# A minibinder against a Leucobacter allii HIT family protein

The surface that the binder covered on this HIT family protein from Leucobacter allii centred on a largely hydrophobic pocket and an adjoining loop with aromatic side chains. On one side lay a polar site of asparagine and histidines carried on strands, and on the other a nonpolar patch formed by short helices.

Target sequence: MQRLWVPHRMVYVADHHQPDRTDCPFCAAPARTDEDALIVARGAHSYVLLNLFPYNNGHMLVCPYRHISGYDEASAEEVAEIGALTQTAMRVAREVMGCHGFNLGMNQGEIAGAGIAAHLHQHIVPRWASDANFFPIIAKTKAMPQLLGDVREAIAAAWPVDPGPGVQRPTGGARA

Starting binder sequence: DEEEEEILRKALSKIGDEELSELFMKAYKEGVMSFEEVKILIRMYIWYDASPEYAIELLRSMLN

A model of the two together, with the target as the first chain:
């Protein structure tokens, strides 16, 4: 039996509105579970999630928690963390998916034609030498929403653990 | 509903893809998605700077 992902689960979360930015999914996503929001990692100032409508397998977004529309509005801490999370996302994507390269891009300013300030996000689009056939192949082999959930789980599982302040990683590799 | 259709057509004019717009409207008209569900999905498509190819294939699979 083929199970189709539908957006009605998003409707339940959308009823938890933020002032002046009540329709912004990136403001709303951190309040949802990682599985429901397709979040793969959460930092102190920003988080990483899958694009709901990927250009290619493993297409990720790095978003500050604050609703800012321009990269020049970001704090030094936000800029540093977005960069670090982008680097980590690229390494994890190579490990998990074997991609050959990336397209990186940052969307900022206004949502086209809407007059609404965008929520800054850094795109990370994995690339393979012959990835022109990505969507026709996926449509024939597996339900598309199940693929996104599987990709999230694989990336999240490979994401490095942050041991936190005062905790040191074991040396010698004996710990599992 | 004609009022709901007009609201959806206005929203869909913002996405700039004729095939995708027709698929959203078809999903609404055939009852595959409610008015509110279609509105939310259009909004997510716009906010995420979405792949039109992915959205088309998703909607085709739902209409199948």
């Amino acid at each position: 039996m083929q199970r189709l992902w539908v957006p009605h689960r998003m409707v339940y979360v959308a009823d938890h509105h933020q002032p002046d930015r009540t329709d912004c999914p990136f403001c709303a996503a951190p309040a949802r579970t990682d599985e429901d929001a397709l979040i793969v990692a959460r930092g102190a100032h920003s988080y990483v999630l899958l694009n709901l409508f990927p250009y290619n397998n493993g297409h990720m977004l790095v978003c500050p928690y604050r609703h800012i529309s321009g990269y020049d509005e970001a704090s030094a801490e936000e800029v540093a963390e977005i960069g670090a999370l982008t680097q980590t996302a690229m390494r994890v994507a190579r490990e998990v998916m074997g991609c050959h390269g990336f397209n990186l891009g940052m969307n900022q300013g206004e949502i086209a034609g809407a007059g609404i300030a965008a929520h800054l996000h850094q795109h990370i689009v994995p690339r393979w030498a012959s990835d022109a056939n990505f969507f026709p192949i996926i449509a024939k082999t597996k339900a598309m929403p199940q693929l996104l959930g599987d990709v999230r789980e694989a990336i999240a599982a490979a994401w490095p653990v942050d041991p936190g302040p005062g905790v040191q990683r074991p040396t010698g590799g004996a710990r599992a | 509903d004609e009022e709901e259709e007009e609201i959806l057509r206005k929203a869909l004019s913002k996405i700039g893809d004729e095939e995708l717009s027709e698929l959203f409207m078809k999903a609404y008209k055939e009852g595959v998605m409610s008015f509110e569900e279609v509105k939310i999905l259009i909004r997510m498509y716009i906010w995420y700077d979405a792949s039109p190819e992915y959205a088309i294939e998703l909607l085709r699979s739902m209409l199948n």

All structures and outcomes here were computed, and no affinity was measured.

In the starting model, the binder's third helix ended with W47 against target P25 and I111, and Y48 in the pocket around target F26 and L52. The binder's loop from D49 to S51 ran past target H121 and F53, and its fourth helix placed Y54 beside target F135 and M144. Each mutant was made from, and compared with, the best design so far, called the parent.

## The aromatic contacts of helices 3 and 4

Y48R with Y54H was predicted to bind worse than the parent. Y48 had filled the pocket lined by target P25, F26, L49, L52 and L61, while Y54 had rested among target F53, P54, F135 and M144. More polar side chains probably suited these greasy surroundings poorly, but the mutant could not be placed reliably and neither edit was isolated.

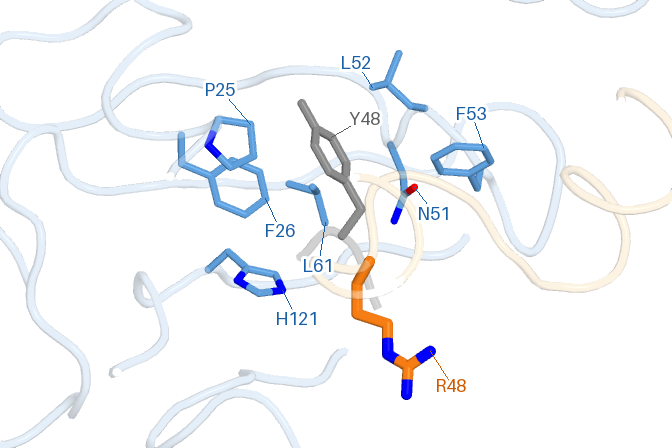
Y48R laid onto the parent's pose, with the old side chain gray, the new one orange, and target residues including F26, L52 and L61 blue. The close-ups each come from a single predicted structure, whose polar contacts are dashed; the text goes by what most predictions agree on, which may be fewer bonds.

The pair Y45E and M62L underperformed badly in silico. In the parent, Y45 on helix 3 had leaned on target F53, and M62 near the end of helix 4 had met target L4 and V6. No trustworthy pose emerged. A carboxylate beside a phenyl ring was a plausible liability, although M62L may have contributed.

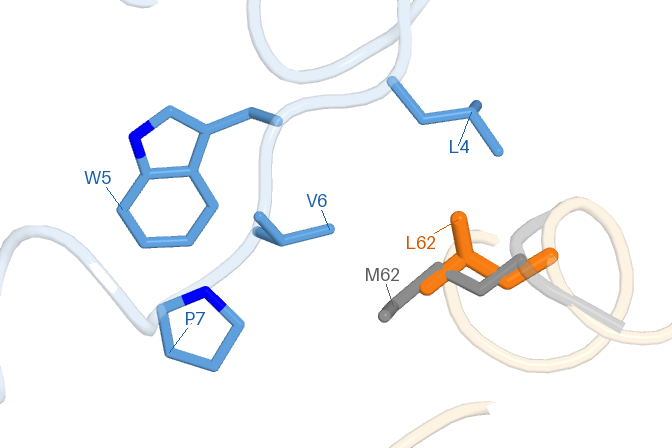
M62L laid onto the parent's pose, beside target L4, W5, V6 and P7.

W47Y alone gave a mutant predicted to bind worse. The tryptophan had spanned target C24, P25, H67, I111, I116 and A118 and hydrogen-bonded to the backbone of target D23. The mutant's placement was uncertain, but a smaller ring presumably could not cover so broad a patch.

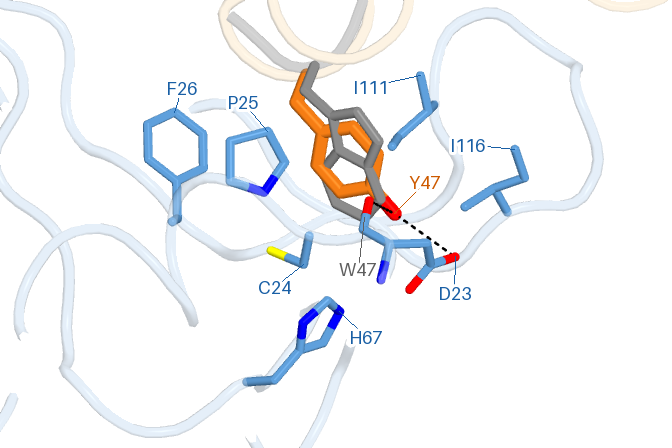
W47Y among target D23, P25, H67, I111 and I116.

## The binder's loop and the flank of helix 3

With A50G, the binder outperformed the parent in silico by a wide margin, and this mutant became the new parent. The loop alanine had touched target F53 and made a backbone hydrogen bond to target Y55, whereas glycine only grazed them and target N51. Elsewhere, binder E57 gained target A139, and W47 stopped packing against target D23. These contacts did not explain the gain; perhaps glycine allowed a backbone turn that was strained with alanine.

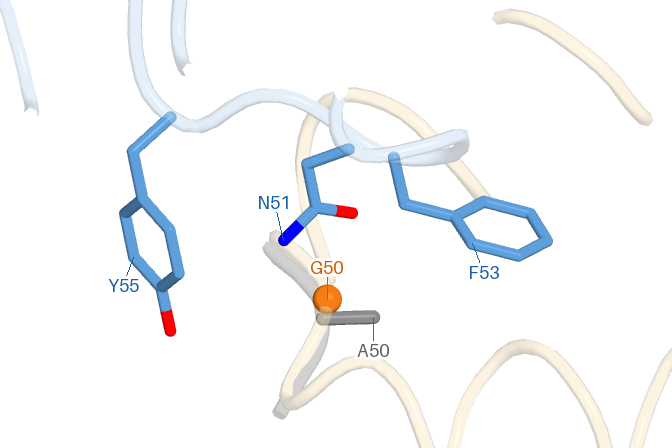
A50G beside target N51, F53 and Y55.

R43L and M62A together were predicted to bind worse. On helix 3, arginine had lain against target D23, and leucine turned to target Y12 instead. Position 62 merely traded a faint contact with target H8 for others with target M1 and R3. Removing a positive charge beside an aspartate may have mattered, though the edits were not separated.

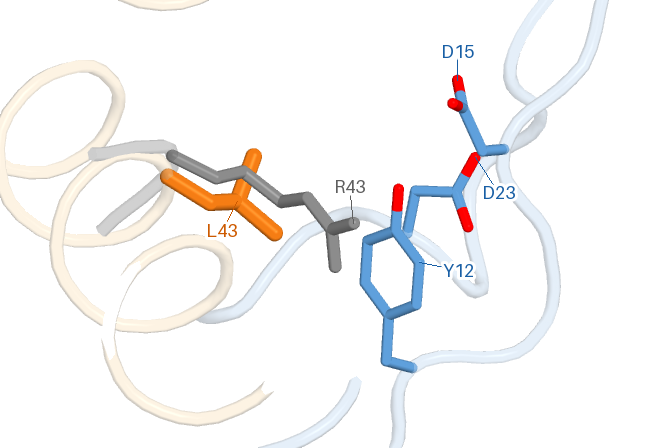
R43L with target Y12, D15 and D23.

E36K left predicted binding about the same and was not kept. The glutamate on helix 3 had no regular partner, and lysine formed a salt bridge with target D15, while binder L41 lost target P7. Salt bridges at the rim of an interface often add little, because water already accommodates the charges well.

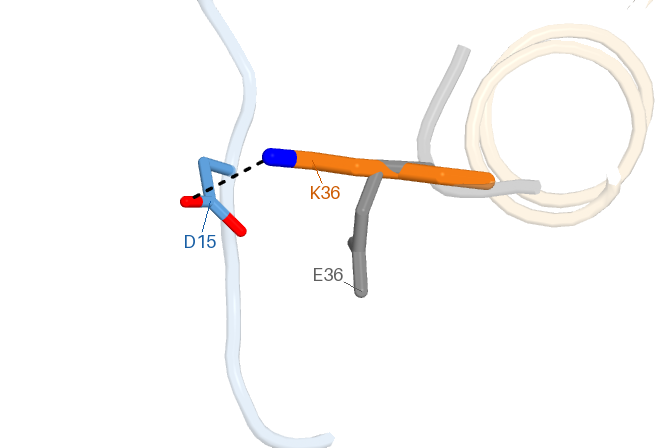
E36K and target D15.

Combining R43N with D49G made predicted binding far worse. In the binder's loop, D49 had hydrogen-bonded to target N107 and H121, and glycine left that site almost untouched. N43 bonded to the backbone of target D23, replacing the arginine's packing. The vacated polar site was a likely cause, but this pair could not establish it.

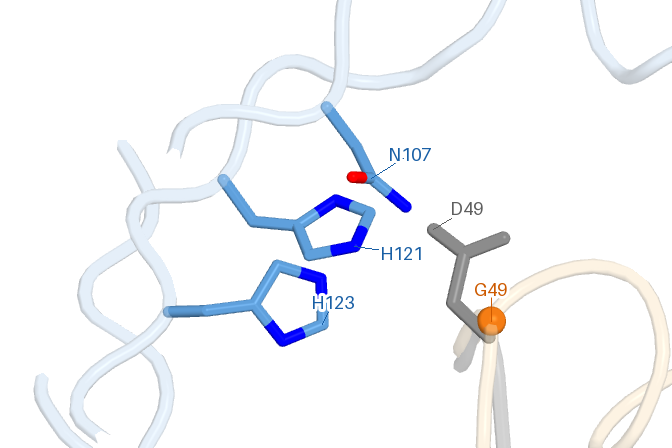
D49G facing target N107, H121 and H123.

The M33L mutant performed on a par with the parent in silico, and methionine stayed. Sitting in the loop before helix 3, M33 had touched target H8, while leucine found no lasting contact. Binder L58 also lost target P7, suggesting that this edge of the interface contributed little.

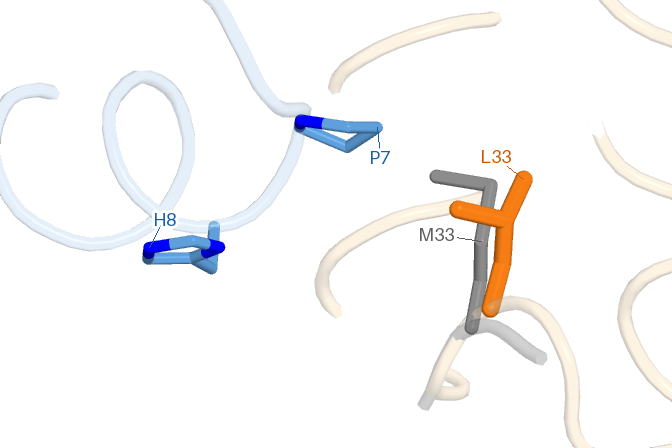
M33L near target P7 and H8.

## The faces of helices 4 and 3

Y54V was predicted to bind far worse. Valine retained target F53, P54 and M144 but no longer reached target F135 or L148, and the hydrogen bond to the backbone of target M144 disappeared. A short, branched side chain apparently could not replace the reach of the ring and its hydroxyl, and valine also tends to be less comfortable in a helix.

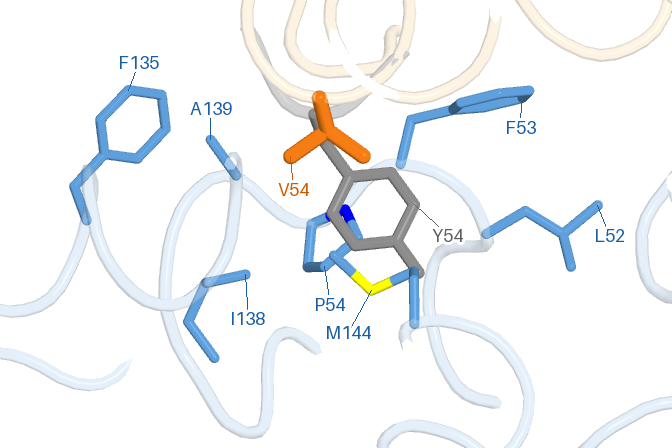
Y54V among target F53, P54, F135 and M144.

I40Y with S61E outperformed the parent in silico, and both edits were carried forward alongside A50G. On helix 3, isoleucine had touched target V11, whereas tyrosine lay against target M10 and Y12. On helix 4, serine had lacked a partner and glutamate brushed target A143 and M144. The broader ring may have outweighed the loss of contacts with target P7, H8 and A139, but neither edit could be credited alone.

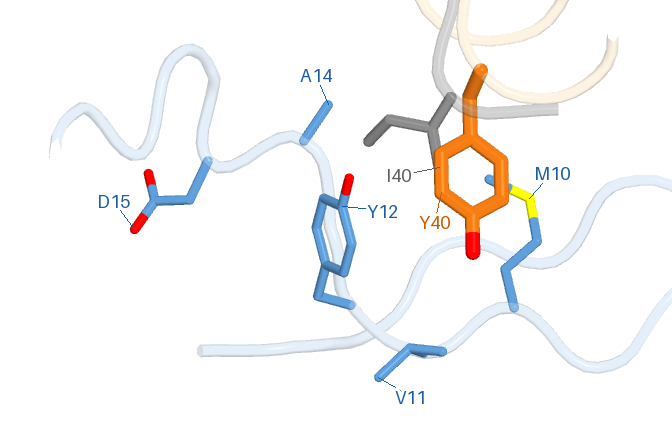
I40Y beside target M10, V11 and Y12.

W47Y paired with Y48S underperformed this new parent in silico. Y47 picked up target D23 and F26 but lost target H67 and A118. S48 kept the backbone hydrogen bond to target N51 and also bonded to it through its side chain, yet gave up the tyrosine's packing in the pocket. The binder shifted, consistent with smaller side chains seating the end of helix 3 less securely.

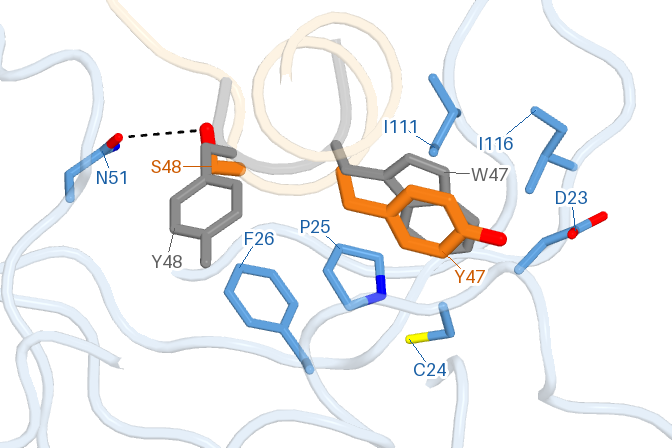
W47Y and Y48S with target P25, F26, N51 and I111.

## Around the target's N51 to Y55 loop

For S51V, predicted binding was far worse. The binder's serine had made a backbone-to-backbone hydrogen bond with target F53 and rested against target Y55. The mutant gave no dependable pose, so one could only infer that a branched side chain fitted poorly in this turn.

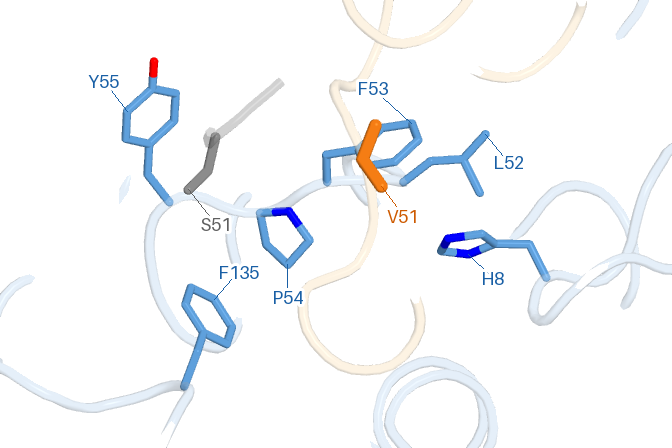
S51V laid onto the parent's pose, near target F53, P54 and Y55.

S51T also underperformed heavily in silico. Threonine still touched target Y55, but the backbone bond to target F53 was gone, and binder P52 lost its own contact with target Y55. Keeping a hydroxyl was therefore not enough. Valine and threonine both branch at the beta carbon, which pointed to crowding close to the backbone.

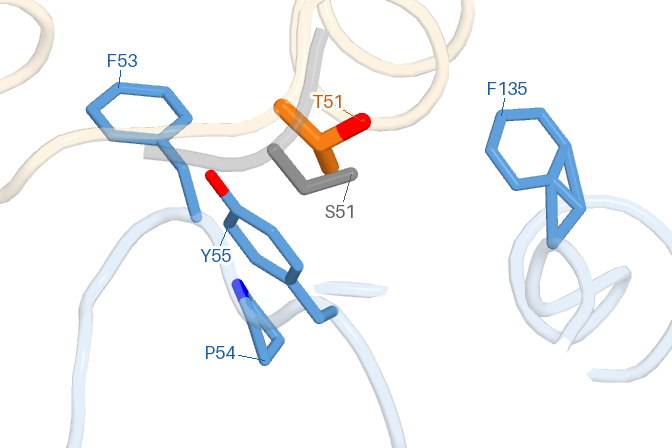
S51T beside target F53, P54, Y55 and F135.

Y40N and Y48E together were predicted to bind far worse. Asparagine lost the contacts with target M10 and Y12. Glutamate stayed in the pocket and hydrogen-bonded to the backbone of target L52, but no longer met target P25 or L49. Burying a charge among hydrophobic residues was probably costly, although its share could not be separated from the loss of binder Y40.

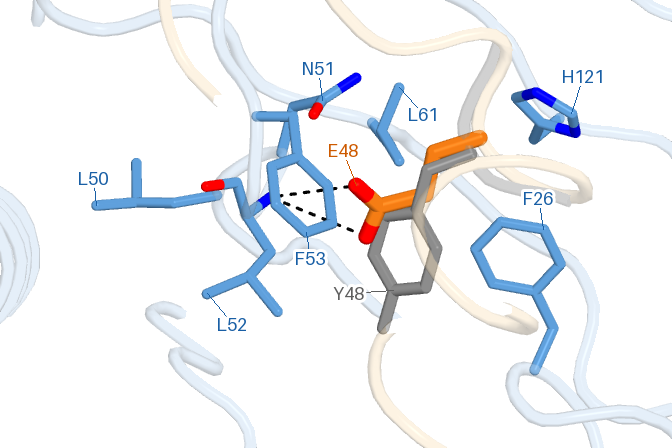
Y48E among target F26, N51, L52 and L61.

## The end of helix 3 and the histidine site

The mutant carrying E36K and W47Y underperformed in silico. This time K36 only skimmed target V11 and V13, where glutamate had made no steady contact. Y47 kept target C24, P25 and I111 and added F26, but lost target H67, I116 and A118. Since E36K alone had been neutral and W47Y alone unfavorable in earlier parents, the smaller ring was the likelier cause.

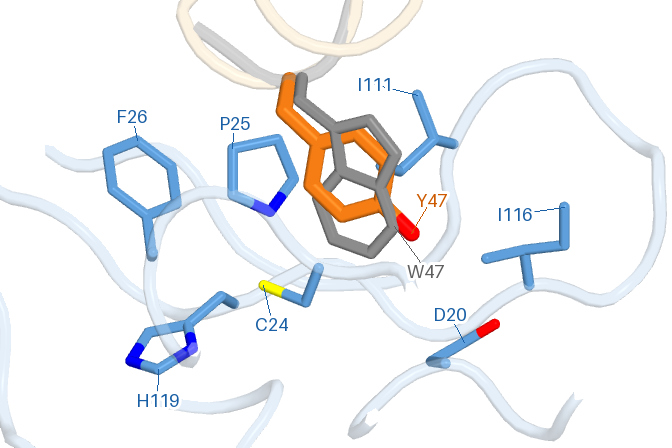
W47Y with target C24, P25, F26, I111 and I116.

D49I was predicted to bind much worse than the parent. Isoleucine still lay against target N107 but could not hydrogen-bond to it or to target H121, and the salt bridge from binder R43 to target D23 was lost too. Nonpolar bulk seemed a poor substitute for a carboxylate at this site.

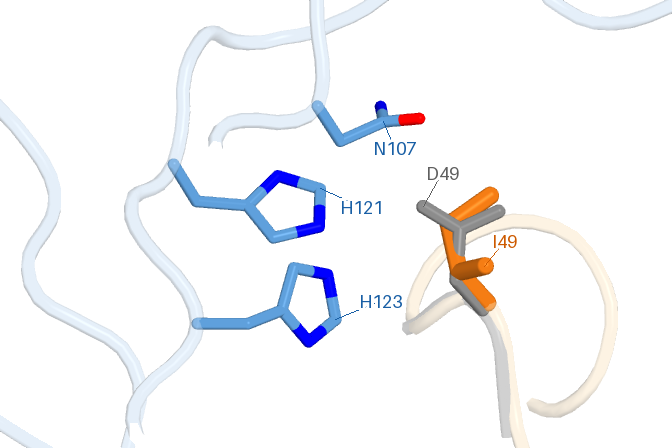
D49I facing target N107, H121 and H123.

## Helix 4 and the loop leading into it

K14Y with A55V underperformed by a large margin in silico. On helix 1, lysine had just reached target A112 and G113, and tyrosine made no stable contact. V55 kept the alanine's contact with target F53 and added target M144, but the binder moved, parting its P52 from target Y55 and its Y54 from target F53. Extra bulk at position 55 may have wedged helix 4 away, though K14Y could not be excluded.

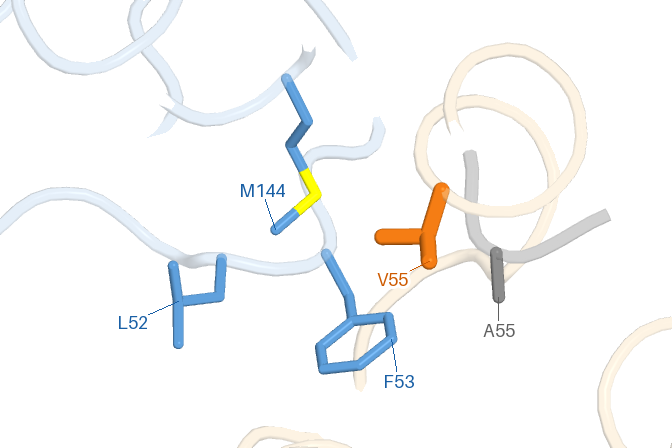
A55V beside target L52, F53 and M144.

With E37I and E61M, the binder was predicted to bind worse. Position 37 on helix 3 had no steady partner before or after, while M61 turned a glancing contact into packing against target K142 and M144. Helix 4 also gained target F135 and A139, but binder Y40 lost target M10, and R43 lost its salt bridge to target D23. Gains along one helix may have come at the other's expense.

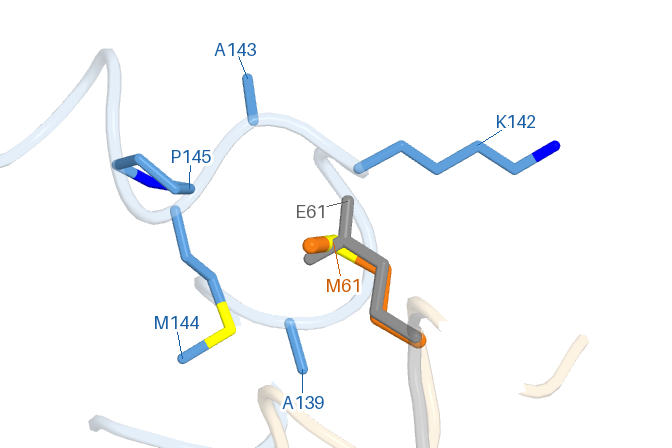
E61M near target K142, A143 and M144.

D49H underperformed the parent in silico. Histidine kept the hydrogen bond to target H121 and the packing against target N107, but lost the hydrogen bond to the latter, and binder Y40 slipped off target M10. The penalty was milder than with isoleucine, as might be expected if histidine preserved part of the aspartate's polar role.

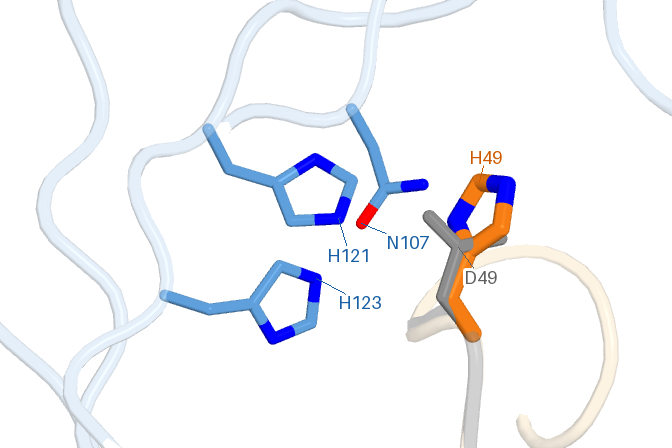
D49H with target N107, H121 and H123.

## The interface as a whole

The best design carried I40Y, A50G and S61E. It was predicted to bind far better than the starting binder, and its interface was modelled with confidence.

Final binder sequence: DEEEEEILRKALSKIGDEELSELFMKAYKEGVMSFEEVKYLIRMYIWYDGSPEYAIELLREMLN

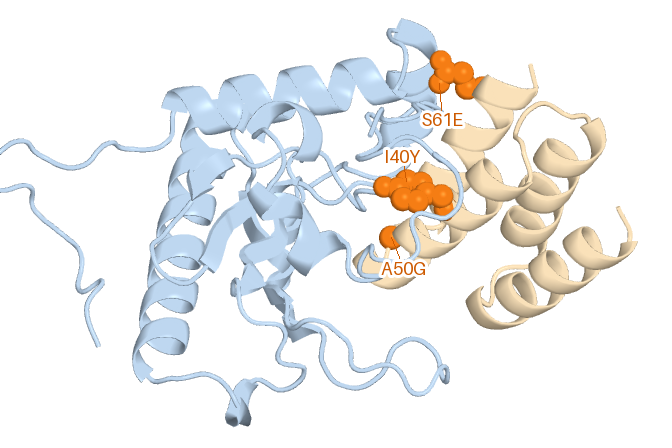
The whole final complex, with the target pale blue, the binder pale orange and the side chains that differ from the start as orange spheres.

The predictions favored large aromatic side chains on the binder's helices: tryptophan at 47 across target P25, H67 and I116, tyrosine at 48 in the pocket by target F26 and L52, and tyrosine at 54 between target F53, F135 and M144. The evidence for position 48 came only from paired edits. So did the support for Y40 against target M10 and Y12, E61 at the rim, R43 beside target D23, and Y45 and a small A55 against target F53.

In the binder's loop, they favored aspartate at 49 to hydrogen-bond with target N107 and H121, glycine at 50, and an unbranched serine at 51 whose backbone could pair with target F53. Edits at the peripheral binder positions 33 and 36 made little difference on their own. The changes to avoid, by these predictions, were shrinking the aromatic anchors, putting charge into the hydrophobic pocket, removing the carboxylate at 49, and adding branched bulk where the binder passed closest to target F53.